Client: Which surface of the target does this minibinder cover?

Consultant: It lies across helices and strands of a nucleotidyltransferase domain-containing protein from Thermodesulfobacteriaceae, covering hydrophobic patches bordered by acidic and basic side chains. All structures and binding outcomes here are computational predictions, not assay results.

Client: The target sequence is: MAGLSRRTAPEGPGGGPRYLRALGLRNYQAILFGSFARGDFGETSDVDLLIISEELPRDLRERMEVLSRARLVAPRVEPVGWRPEEWEARKERGDPFIKILEEEGIPLS

The 65-residue starting binder, our initial parent sequence, is: PSEAEIEALIRALKRQEDEALDQIRRYAAQGMEGSPAYRDAERRKDKLDVKLEFLERVLAQIRQQ

What happens with the binder substitutions P1E and I62M?

Consultant: P1, at the binder's N-terminus, rests on target M64, and I62, in helix 2, meets target R61. The pair is predicted to be tolerated, with no clear change, so the parent sequence stays. Both contacts persist, although E1 sits near the like charge of target E65.

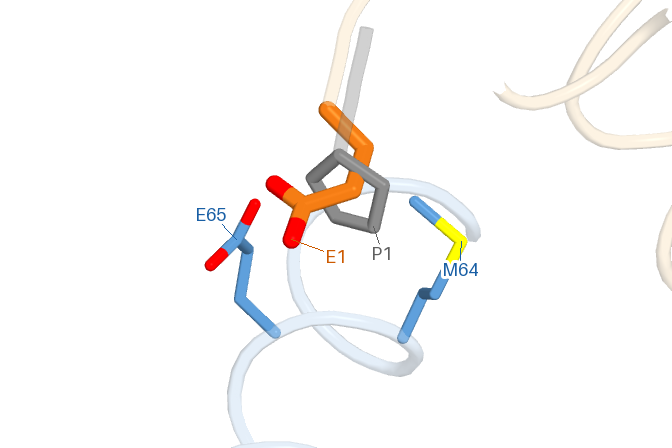
P1E beside target M64 and E65, with the old side chain gray, the new one orange and target residues blue. These views use one predicted model apiece and draw its polar contacts as dashes; the text follows the consensus of the predictions, so the two can differ.

Client: What about D46H with K51R?

Consultant: Both are in helix 2, where D46 grazes target P96 and I100, and K51 forms a salt bridge with target D48. Predicted affinity increases, and this mutant becomes the parent sequence. H46 settles against P96 and I100. R51 keeps D48, adds a salt bridge to target E78 and hydrogen bonds to the target backbone at E78 and P79, while binder R43 loses its bridge to target E103. The histidine ring offers more packing surface and arginine more hydrogen bond donors, so either or both may contribute.

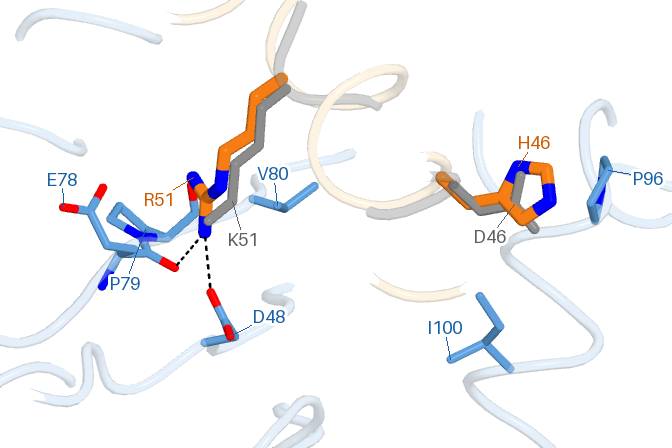
K51R and D46H with target D48, E78, P79, P96 and I100.

Client: How do E53A and F54Y fare?

Consultant: In helix 2, E53 pairs with target R90 and R93, and F54 lies against target L60 and M64. The mutant is predicted to bind far worse. It has no reliable placement, so its contacts are unknown. Removing the acid and adding a hydroxyl at a hydrophobic patch are both plausible costs.

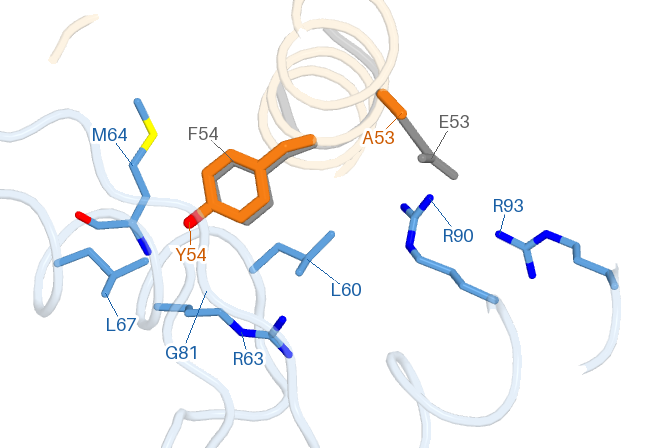
F54Y and E53A with target L60, M64, R90 and R93.

Client: And I6K together with R43Q?

Consultant: I6, in helix 1, just brushes target M64. R43, in helix 2, leans on target I100 and R38, despite sharing the latter's charge. There is a large predicted loss. K6 contacts M64, and Q43 keeps I100 while hydrogen bonding to target R38 and E104. Binder D40 gains a salt bridge to R38, but R51 loses its bond to target P79. These contacts do not readily explain so large a drop.

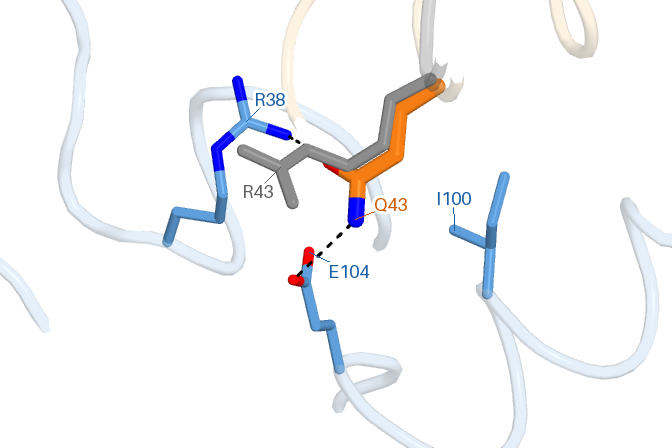
R43Q among target R38, I100 and E104.

Client: What do P1Y and R51M do?

Consultant: P1 touches target M64, while R51 engages target D48, E78 and P79. Predicted affinity decreases. Y1 reaches target M64 and S68 and makes a backbone hydrogen bond to target E65, and binder L55 moves against M64. However, M51 finds no lasting partner. The added contacts apparently cannot make up for the arginine's polar network.

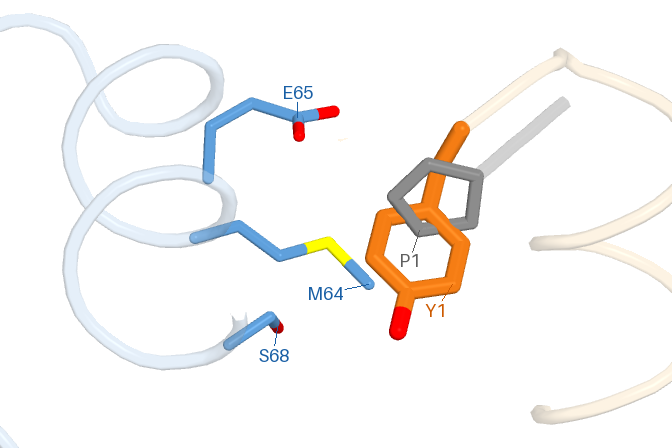
P1Y near target M64, E65 and S68.

Client: Suppose the substitutions are R43E and E53D?

Consultant: R43 sits against target R38 and I100, and E53 bridges to target R90 and R93. This combination is predicted to be damaging. E43 keeps I100 and forms a salt bridge with R38, but lies near the acidic target E104. The shorter D53 reaches R90 alone. Reversing the charge at position 43 may simply trade one repulsion for another, though the two substitutions are not separated here.

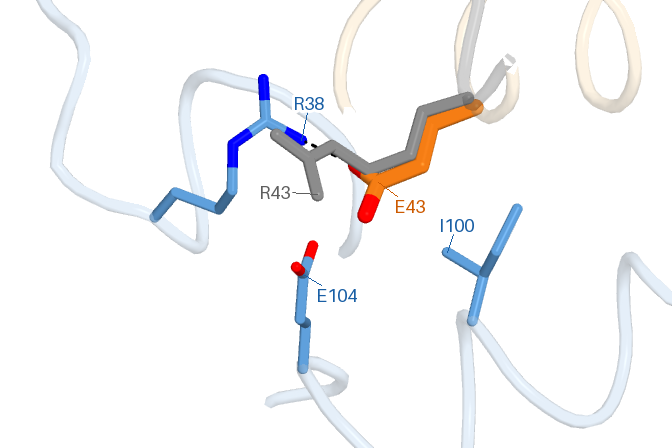
R43E with target R38, I100 and E104.

Client: What comes of Q30L plus R51F?

Consultant: Q30, in helix 1, has no persistent target contact, whereas R51 bonds with target D48, E78 and P79. The mutant is predicted to bind worse. L30 also stays off the target, and F51 rests on target E78 and V80. A phenyl ring supplies bulk without the salt bridges or hydrogen bonds, which probably accounts for the loss.

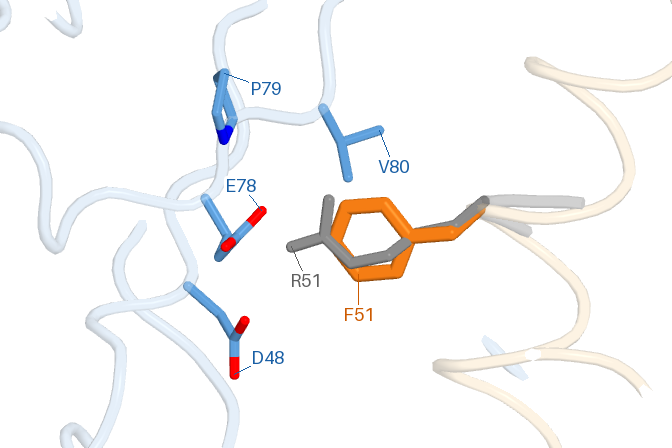
R51F beside target D48, E78, P79 and V80.

Client: How about H46D and K47N?

Consultant: H46 covers target P96 and I100. Its helix 2 neighbour K47 lies along target F33 and forms a salt bridge with target D48. Predicted affinity decreases sharply, and no trustworthy bound arrangement emerges. Position 46 reverts to the aspartate that made little contact earlier, and asparagine lacks lysine's reach and charge, so both may hurt.

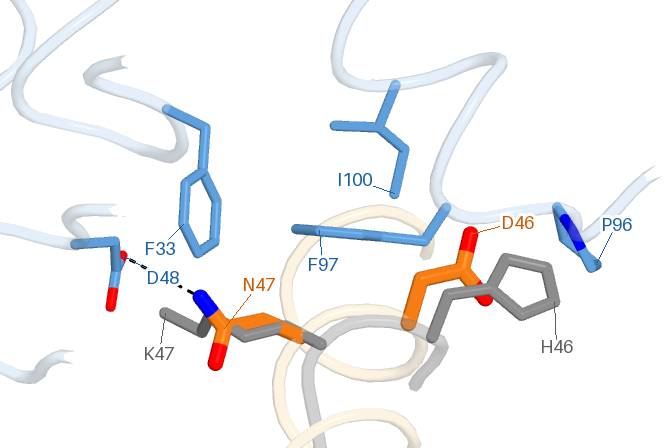
K47N and H46D with target F33, D48, P96 and I100.

Client: What is the prediction for V50A with E53R?

Consultant: V50, in helix 2, nestles against target V80 and F97, and E53 pairs with target R90 and R93. The substitutions are predicted to be severely damaging, leaving the binder's position uncertain. Alanine may underfill the hydrophobic patch, while arginine would bring positive charge to an already basic spot.

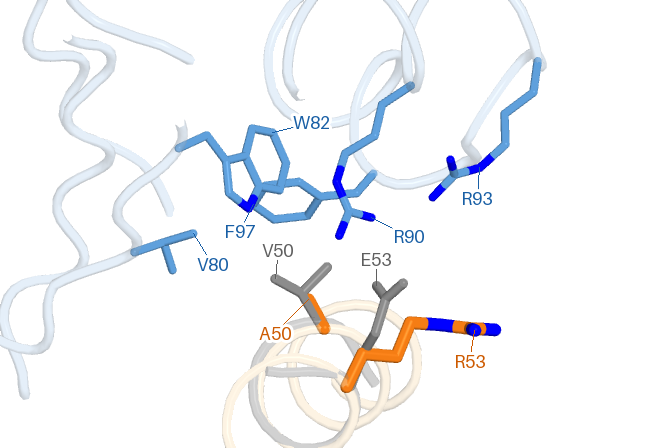
V50A and E53R overlaid on the parent's pose, with target V80, W82, R90, R93 and F97.

Client: And if R51M comes with L55I?

Consultant: R51 holds target D48, E78 and P79, while L55, in helix 2, only skims target M64. The result is a predicted loss. I55 stays just as marginal, and M51 again has no stable contact, although binder F54 picks up target R63. Since both mutants carrying R51M lose ground, the missing arginine is the likelier cause.

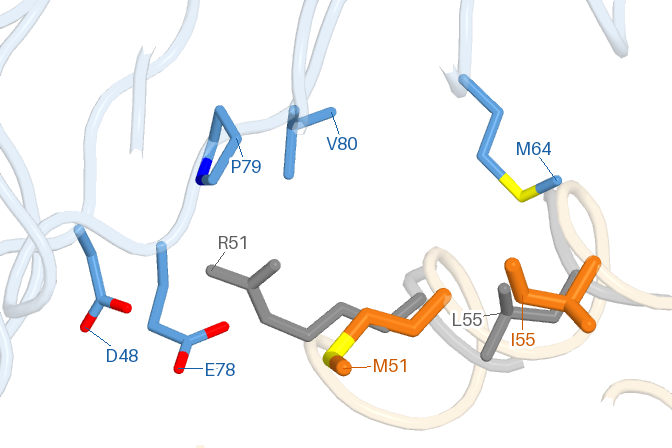
R51M and L55I with target D48, M64, E78 and P79.

Client: Where do H46N and I62F lead?

Consultant: H46 lies on target P96 and I100, and I62 on target R61. This mutant is predicted to bind much worse. F62 still meets R61, while N46 retains I100 but gives up P96. That suggests the histidine ring's fit matters, though a cost from the bulkier F62 cannot be excluded.

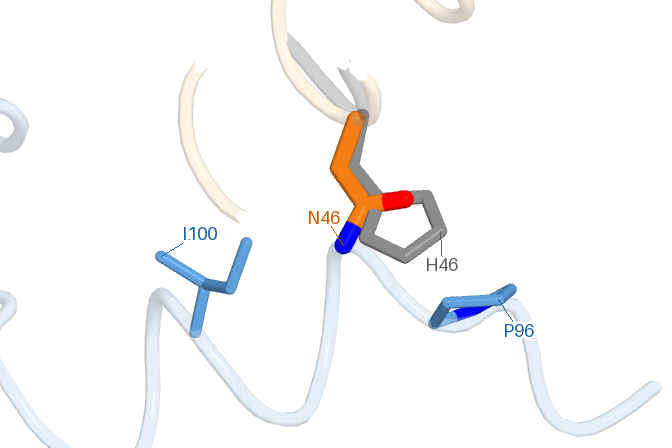
H46N next to target P96 and I100.

Client: What about pairing I6T with F54Y?

Consultant: I6 makes glancing contact with target M64, and F54 presses on target L60 and M64. The predicted loss is large, with no dependable complex to inspect. Both mutants containing F54Y fare this way, suggesting that the patch accommodates a hydroxyl poorly, but neither tests that substitution alone.

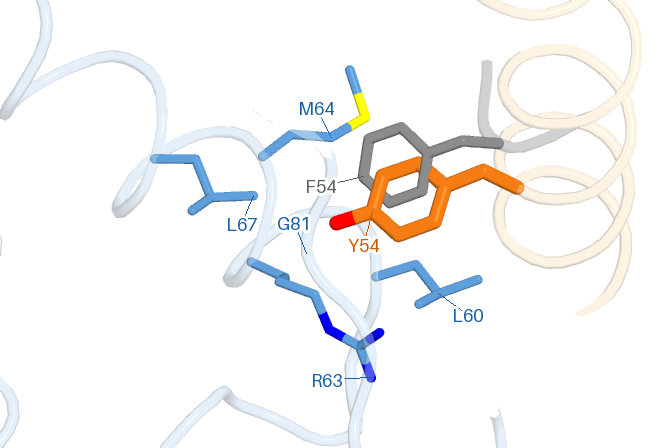
F54Y among target L60, R63, M64, L67 and G81.

Client: How does the binder respond to K47M and E53L?

Consultant: K47 contacts target F33 and D48, and E53 bridges to target R90 and R93. Predicted affinity decreases. M47 preserves the F33 packing without the bridge to D48, L53 scarcely reaches R90, and binder R43 slips off target R38. Hydrophobic side chains of similar size seem unable to stand in for this pair of charges.

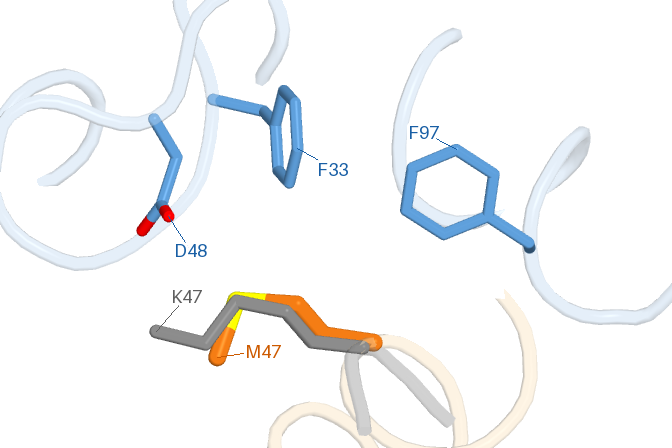
K47M with target F33, D48 and F97.

Client: And K47R combined with R51E?

Consultant: K47 and R51 share target D48, with K47 also touching target F33, and R51 target E78 and P79. The pair is predicted to be strongly damaging. R47 keeps F33 and D48 and adds a hydrogen bond to the E78 backbone. E51, however, loses the arginine's bonds and places an acid beside E78, making it the more probable culprit.

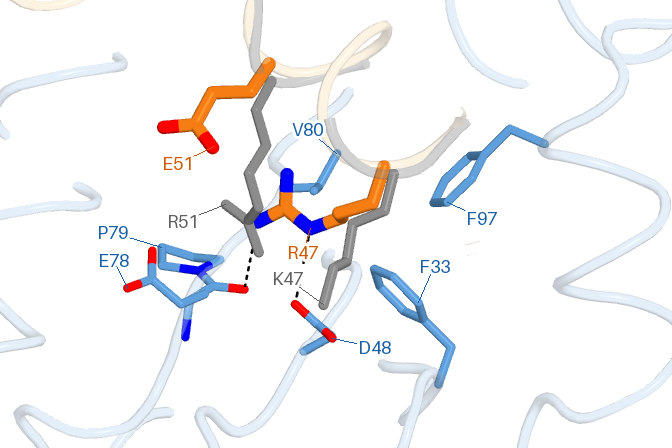
K47R and R51E with target F33, D48, E78 and P79.

Client: What happens with I6V and R57G?

Consultant: I6 lightly touches target M64. R57, in helix 2, rests on target L60, near the positive charge of target R90. The mutant is predicted to bind better and becomes the parent sequence. V6 now sits against M64, while G57 hardly reaches L60. Binder V50, F54 and L55 gain contacts with target W82, R63 and M64, respectively, although Q61 loses its hydrogen bond to target D59. Glycine usually destabilizes a helix, but shedding a bulky, repelled arginine may let this one sit closer. V6 may also contribute.

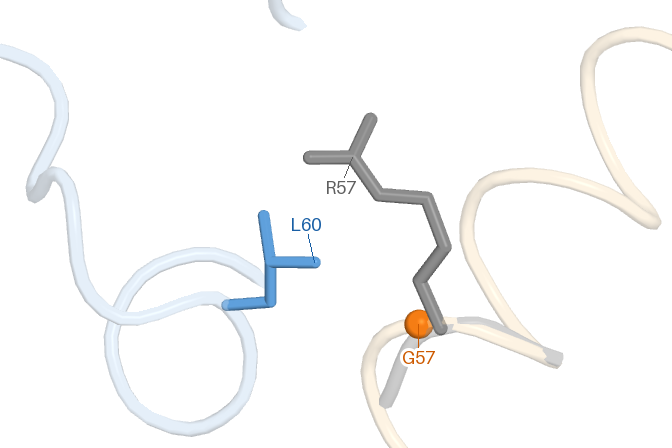
R57G beside target L60.

Client: How do Q23E and E53D compare with that parent sequence?

Consultant: Q23, in helix 1, has no regular target partner, and E53 pairs with target R90 and R93. The mutant is predicted to be tolerated, with binding about level, and the parent sequence is retained. E23 remains out of contact, and D53 bridges only to R90. The R93 bridge thus appears dispensable here, which hints that R43E drove the earlier loss alongside E53D, albeit in a different parent sequence.

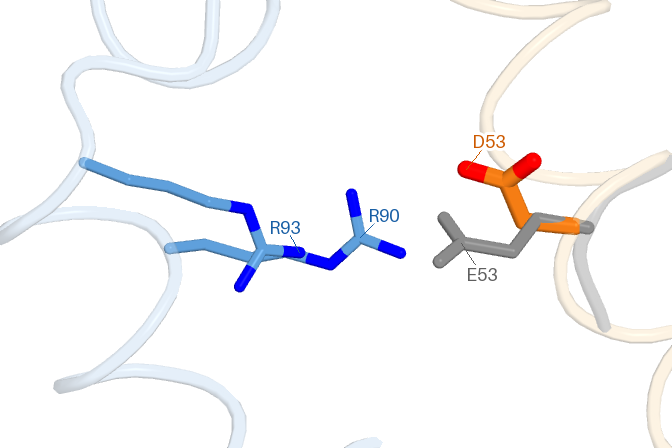
E53D with target R90 and R93.

Client: Which design is best overall?

Consultant: The one carrying I6V, D46H, K51R and R57G. It is predicted to bind far better than the starting binder, and its interface is modelled with confidence. Its sequence is: PSEAEVEALIRALKRQEDEALDQIRRYAAQGMEGSPAYRDAERRKHKLDVRLEFLEGVLAQIRQQ

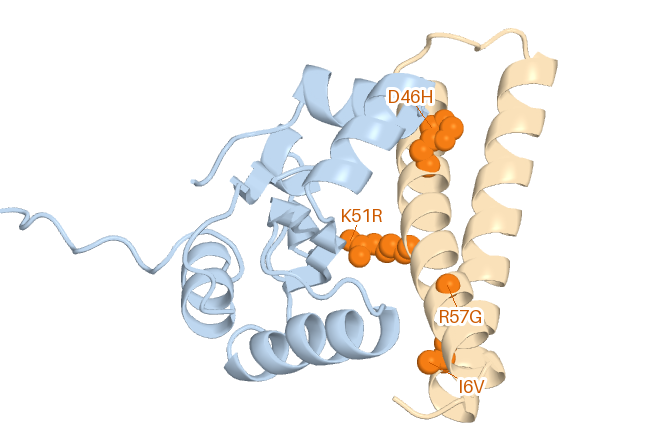
The whole final complex, with the target pale blue, the binder pale orange and side chains that differ from the start as orange spheres.

Client: So what does this target want from a binder?

Consultant: The predictions favor an interface carried by helix 2, with hydrophobic packing flanked by complementary charges. Binder V50 fits target V80, W82 and F97, while F54, L55 and V58 cover the target's L60 and M64 patch, helped by V6 from helix 1. Histidine at 46 suits target P96 and I100. Position 47 favors a long cation facing target D48, position 51 an arginine for target D48, E78 and the adjoining backbone, and position 53 an acid facing target R90. Arginine remains the preferred residue at 43, and a small, uncharged residue appears to suit 57.

The predictions argue against hydrophobic or acidic replacements at 51, removing the charges at 47 or 53, and small polar residues at 46. Tyrosine at 54, alanine at 50 and polar residues at 6 also accompany large predicted losses. Because every mutant carries two substitutions, these preferences are inferences, firmest where different pairings agree, as they do for R51.